Researcher: How should a binder cover an exposed hydrophobic patch that has charged side chains and loop backbone around its rim? That is the problem posed by this ADAMTS cysteine-rich domain-containing protein from Clupeocephala.

The target sequence is: MHSQIHFMNEWASWGGWSVCSCSCGGGASVRTRTCITRNLIGGPCPGDTRQYKICNTKECPADSMDFRELQCKAFNDRPLVSGSSYRWTTFHGGSDPCELSCLAIGHNFYYNFGRVLDGTPCQSDQGTVCVNGKCLVFL

The starting design, a 94-residue minibinder, is: DLMEEMKEKFPLETFSFYDSLIMLVFMLGAEFAIEDFKEGKISKKKFKRRLKEIISDAKRFLRTDKELTKKERKIIRDFIEYIKEKYEEVVKNN

Predicted structure:
Amino acid sequence: MHSQIHFMNEWASWGGWSVCSCSCGGGASVRTRTCITRNLIGGPCPGDTRQYKICNTKECPADSMDFRELQCKAFNDRPLVSGSSYRWTTFHGGSDPCELSCLAIGHNFYYNFGRVLDGTPCQSDQGTVCVNGKCLVFL
Amino acid sequence: DLMEEMKEKFPLETFSFYDSLIMLVFMLGAEFAIEDFKEGKISKKKFKRRLKEIISDAKRFLRTDKELTKKERKIIRDFIEYIKEKYEEVVKNN
């Protein structure tokens, strides 16, 4: 008799909160929990395995790291399929906040390098982050 | 391969989730630069510039992220030295 009623409860305790995704400008902290069930037919526990909170909402210093900008810079001086190379900065006019759209510095065009990395802040200041190409809002 | 080597030498699981993503971007940039140089797609001058920019951004990461632990700061400093050494190794062999 290894099963006990208290181990058949919905959720284990939450793990600790992660450090904040950013030191300024609005980020998210995450914690996780595990569903502890003895009834495999009944499906998983109700609710989420992850919880997010907003953190570090003060404005950034002028020299702070911009995570989206950093992703664009990774493509600096890479020859494109056409053989041309450019230097890149964040393009803010894109319709999808979870696409990595980068403006060619000194030019009037941008290029879409795919999706931003999971955890990249969306375009807004509300502690929203991109996960699997979708902008998720946390409360 | 190079990404696997870097992940083994500079374990990302040591960092917070989001700091690990920053390190991953540095590693991707290095992998791209080395690949492009070895394939003859960029000059030695452009190769050096791309790696120096990664080093500069890693130093900026050390300066601006106040929540990095002593262990994490050492990993980042070791990564910077690794990039310098990798530049010399790759240039010597090409």

Modeller: All structures and binding effects here are computed, not measured. Each variant is made from and compared with the template, the best design so far.

Researcher: Should I expect Y18I with R49Y to leave binding intact, or change it?

Modeller: Change it, for the worse, by prediction. In the template, Tyr18 in helix 2 rests against target Ser21, and Arg49 in helix 4 forms a salt bridge with target Asp77. The variant cannot be placed reliably, so its contacts offer no explanation.

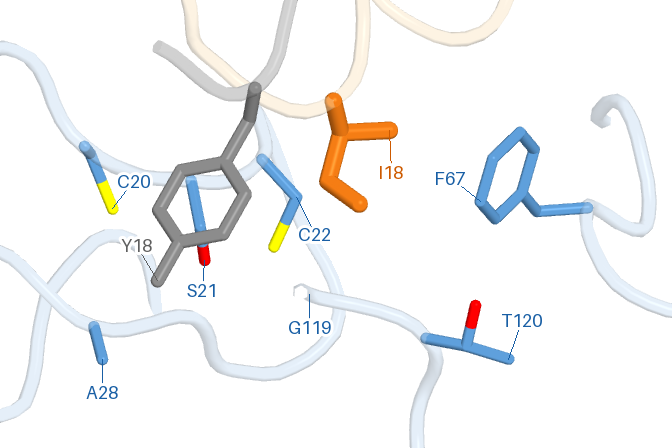
Y18I near target Cys20, Ser21 and Cys22, with the old side chain gray, the new one orange and target residues blue. These views use one predicted model apiece and draw its polar contacts as dashes; a bond that most other predictions lack is treated as absent in the text.

Researcher: Does Y18H with R60T undermine what the template does well?

Modeller: Yes, predicted binding weakens. Binder residue 18 moves from target Ser21 to Cys22. In helix 4, Thr60 still meets target Met65 but lacks arginine's hydrogen bonds to the backbone of target Asp63 and Ser64. Threonine is probably too short, though either substitution could be responsible.

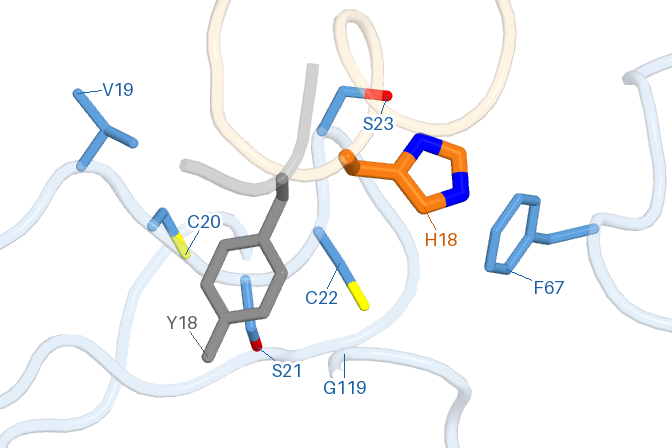
Y18H beside target Ser21 and Cys22.

Researcher: Does Y18F with D36N make the binder less effective?

Modeller: Yes, less effective in the model. The binder loses the Tyr18 hydroxyl and the charge with which Asp36, in helix 3, pairs with target Arg78. No dependable arrangement emerges for this complex, so the cause stays open.

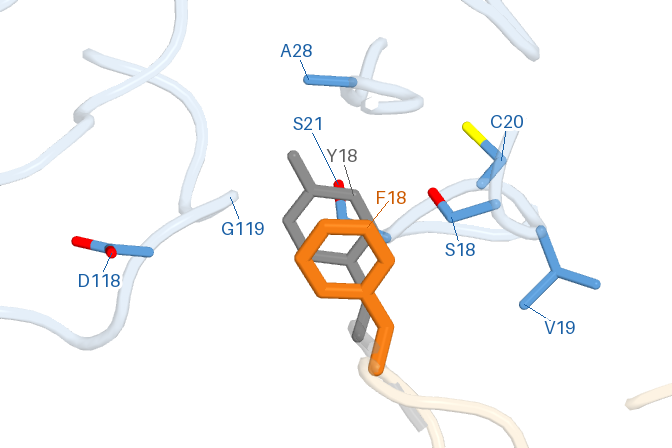
Y18F near target Val19, Cys20 and Ser21.

Researcher: Is complex formation favoured or disfavoured by F15E?

Modeller: Favoured, by prediction, and this becomes the template. Neither side chain at this helix 2 position holds a lasting target contact, so the effect seems indirect. Elsewhere, binder Glu35 gains a salt bridge with target Arg78, while binder Phe17 and Asp57 settle against target Asp118 and Met65, respectively.

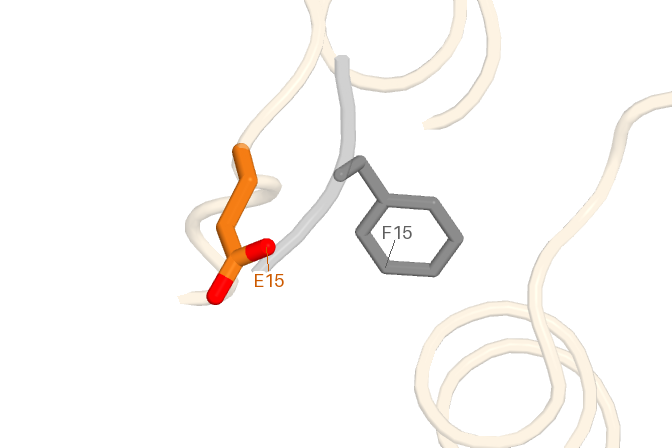
F15E, with no target residue near enough to draw.

Researcher: Should I expect I22Y with F61L to change binding?

Modeller: Yes, for the better in the model, and both carry forward. In helix 3, Ile22 touches target Phe67; Tyr22 keeps that contact, adds target Met65 and Leu70, and hydrogen-bonds to the Met65 backbone. In helix 4, Leu61 only grazes the Met65 that Phe61 rests on. Tyrosine's ring and hydroxyl plausibly suit the patch's edge, but the substitutions aren't separated.

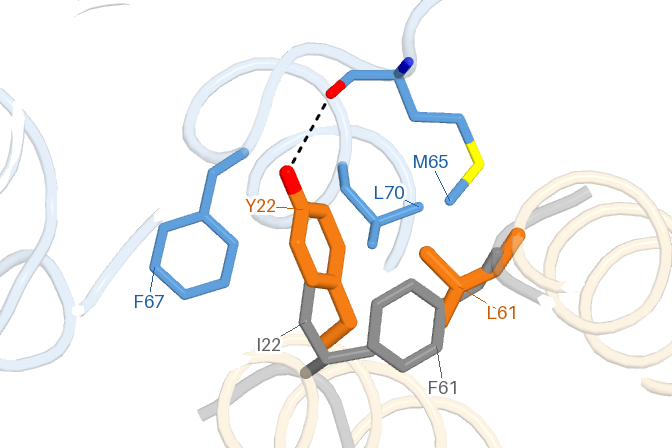
I22Y and F61L with target Met65, Phe67 and Leu70.

Researcher: Does D36N with R60K undermine this template?

Modeller: Yes, severely, by prediction. Binder Lys60 keeps arginine's contacts with target Asp63 and Met65. However, binder Asn36 merely brushes target Arg78, and the salt bridges to it from both Asp36 and Glu35 disappear. Lost charge pairing seems the likelier cause.

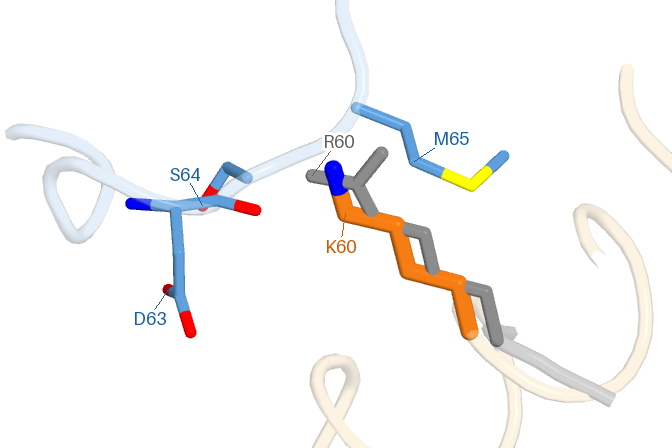
R60K beside target Asp63, Ser64 and Met65.

Researcher: Does V25L with D65N render the binder less effective?

Modeller: Yes, predicted binding is far weaker. Val25 in helix 3 sits against target Phe67, Leu70 and Gln71; leucine trades Phe67 for Leu117. Binder Phe26, Phe32 and Glu35 also lose contacts, suggesting that the extra bulk unseats the helix. In a binder loop, Asp65 skims target Ser23, and Asn65 likewise makes only faint contacts.

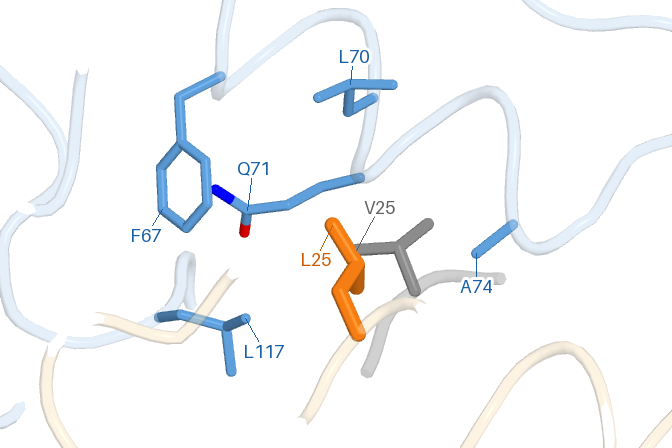
V25L among target Phe67, Leu70, Gln71 and Leu117.

Researcher: Is complex formation favoured or disfavoured by Y18Q with E53D?

Modeller: Neither; the prediction is about the same, and the template stays. Binder residue 18 moves from target Ser23 to Ser21. In helix 4, the shorter Asp53 gives up a salt bridge with target Arg87 but also escapes the like charge of target Asp77, so the effects may cancel.

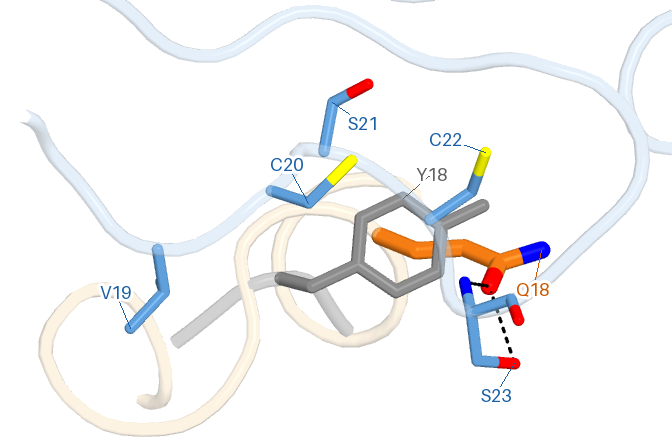
Y18Q near target Ser21 and Ser23.

Researcher: Should I expect Y22K to leave binding intact?

Modeller: No, expect a change for the worse. Binder Lys22 still lies against target Phe67 and Leu70, but loses tyrosine's packing and backbone hydrogen bond with target Met65. As a lone substitution, it supports the idea that tyrosine fits here better than a flexible, charged chain.

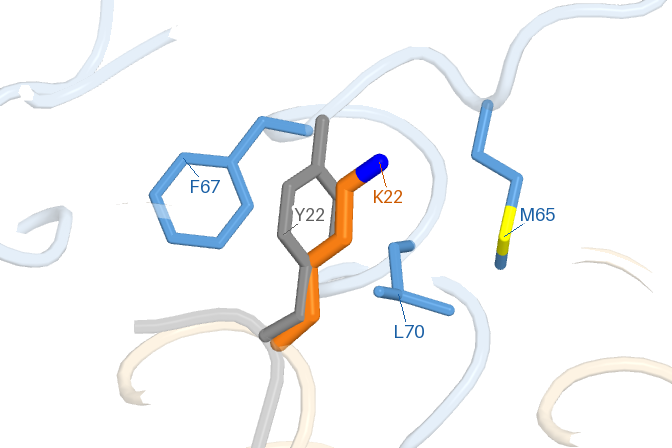
Y22K with target Met65, Phe67 and Leu70.

Researcher: Does F17G with L21H undermine the template's strengths?

Modeller: No, it is predicted to build on them, and both join the template. In helix 2, Phe17 has no persistent contact at this stage, and Gly17 just grazes target Ser18 and Val19. In the adjoining loop, His21 exchanges leucine's contacts with target Ser21, Phe67 and Gly119 for Val19. Binder Arg60 regains its hydrogen bond to the target Ser64 backbone, but the local contacts don't readily explain the gain.

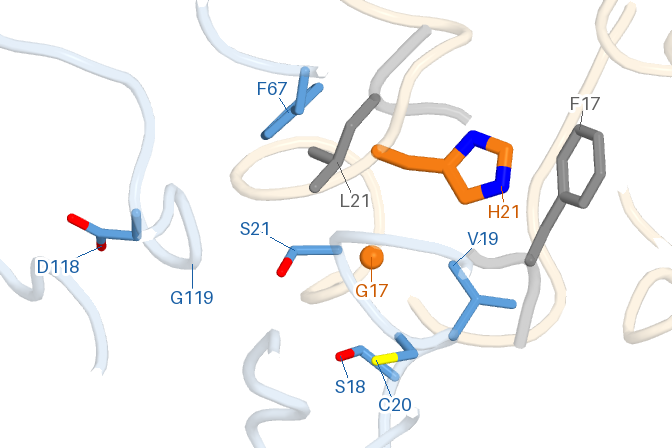
L21H and F17G near target Ser18, Val19, Ser21 and Phe67.

Researcher: Does L24E with F26Y make the binder less effective?

Modeller: Yes, by prediction. Both lie in helix 3. Glu24 keeps leucine's contact with target Leu117, while Tyr26 retains target Leu70 but loses Met65. The binder shifts, and its Asp57 no longer packs against those last two residues. Added polarity may suit this hydrophobic surface poorly.

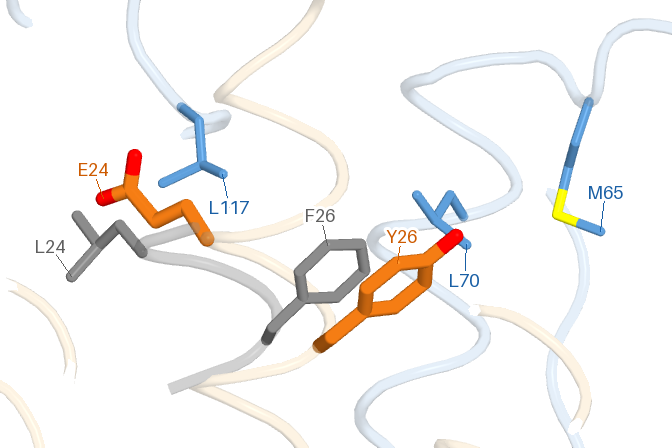
F26Y and L24E with target Met65, Leu70 and Leu117.

Researcher: Do F32W and R60Y favour or disfavour the complex?

Modeller: Neither; modelled binding is about level, so neither is kept. In helix 3, Trp32 preserves phenylalanine's contacts with target Phe75 and Arg78 and adds Ala74. Binder Tyr60 keeps target Met65 and the backbone hydrogen bond to Asp63, losing the one to Ser64. Both seem to do much the same job as before.

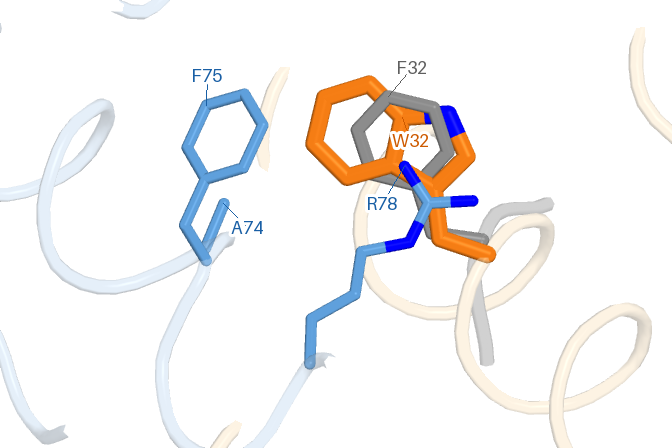
F32W against target Ala74, Phe75 and Arg78.

Researcher: Would D19Q with F32E leave binding intact, or change it?

Modeller: Change it, much for the worse, by prediction. Binder Glu32 abandons target Phe75 and Arg78 for a salt bridge with Lys73. The binder repositions, losing contacts that include its Glu35 bridge to Arg78. In helix 2, Gln19 removes a like charge near target Asp118 but finds no stable partner. Losing the ring is a plausible cause, though not an isolated one.

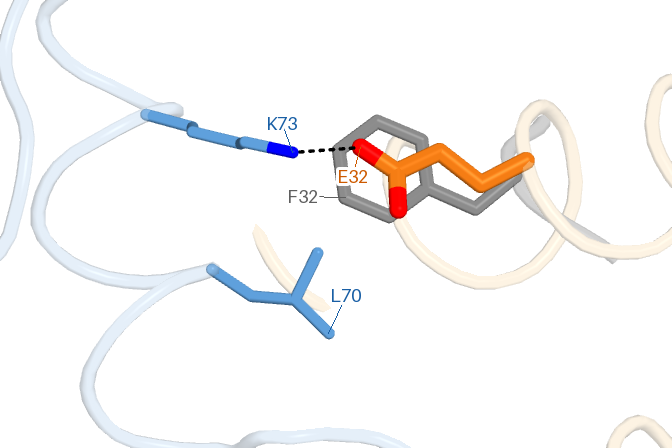
F32E near target Leu70 and Lys73, with the old binder laid onto the new pose.

Researcher: Does D19W with V25I undermine the template?

Modeller: Yes, predicted binding falls sharply. Binder Trp19, like glutamine, makes no lasting contact. Binder Ile25 keeps valine's partners and adds target Leu117, so the contacts don't explain the drop. Crowding at position 25 or the loss of Asp19 would each fit earlier variants.

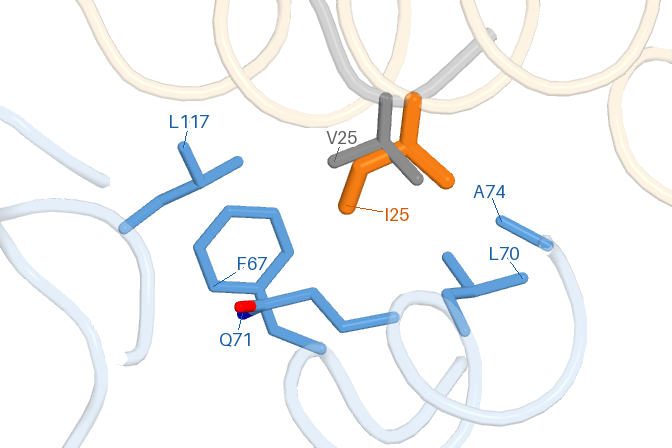
V25I among target Phe67, Leu70, Gln71 and Leu117.

Researcher: Does F32Y alone render the binder less effective?

Modeller: No, about equally effective in the model, and the template keeps Phe32. Either ring lies against target Phe75 and Arg78, suggesting that the aromatic face matters and the hydroxyl adds little.

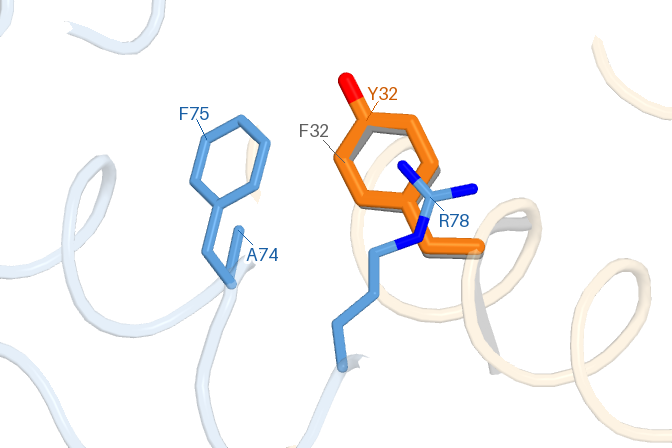
F32Y against target Ala74, Phe75 and Arg78.

Researcher: Is complex formation favoured or disfavoured by D57E with E72Y?

Modeller: Disfavoured, by prediction. Asp57 in helix 4 touches target Met65 and Leu70 and pairs with Lys73; Glu57 holds none of these despite its identical charge. In helix 5, Tyr72 loses glutamate's contact with target Val19. Binder Tyr22 also loses its hydrogen bond, and either substitution could be at fault.

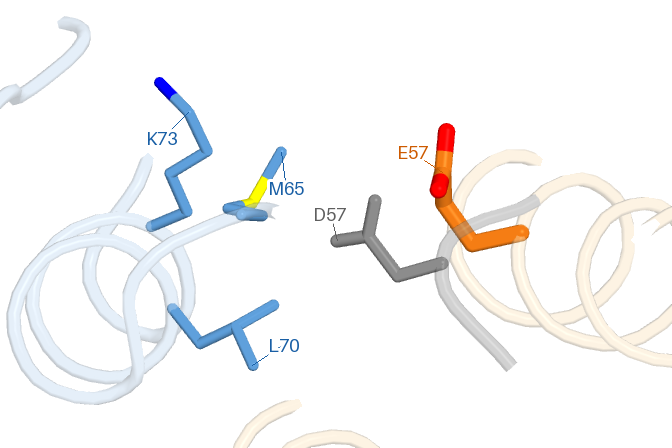
D57E near target Met65, Leu70 and Lys73.

Researcher: Which design is best overall?

Modeller: The one carrying F15E, F17G, L21H, I22Y and F61L. It is predicted to bind far better than the start, with a confidently modelled interface.

Its sequence is: DLMEEMKEKFPLETESGYDSHYMLVFMLGAEFAIEDFKEGKISKKKFKRRLKEIISDAKRLLRTDKELTKKERKIIRDFIEYIKEKYEEVVKNN

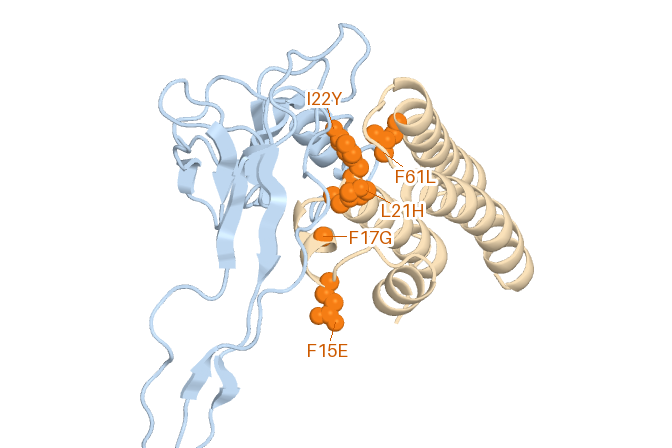
The whole final complex, with the target pale blue, the binder pale orange and side chains that differ from the start as orange spheres.

Researcher: So what does this target want from a binder?

Modeller: The predictions favour a largely nonpolar face of helix 3 over target Met65, Phe67, Leu70, Phe75 and Leu117. On the binder, that means tyrosine at 22 for packing and a backbone hydrogen bond, compact valine at 25, hydrophobic residues at 24 and 26, and an aromatic ring at 32.

At the rim, they favour binder Glu35 and Asp36 paired with target Arg78, binder Asp57 with target Lys73, and a side chain at binder position 60 that reaches the target Asp63 backbone. Binder Glu15 and the Gly17 and His21 pair also help, for less evident reasons.

They argue against lysine at 22. More tentatively, since these substitutions come in pairs, they argue against enlarging Val25 or Asp57, neutralising Asp36, replacing Asp19, or putting a charge at 24 or 32.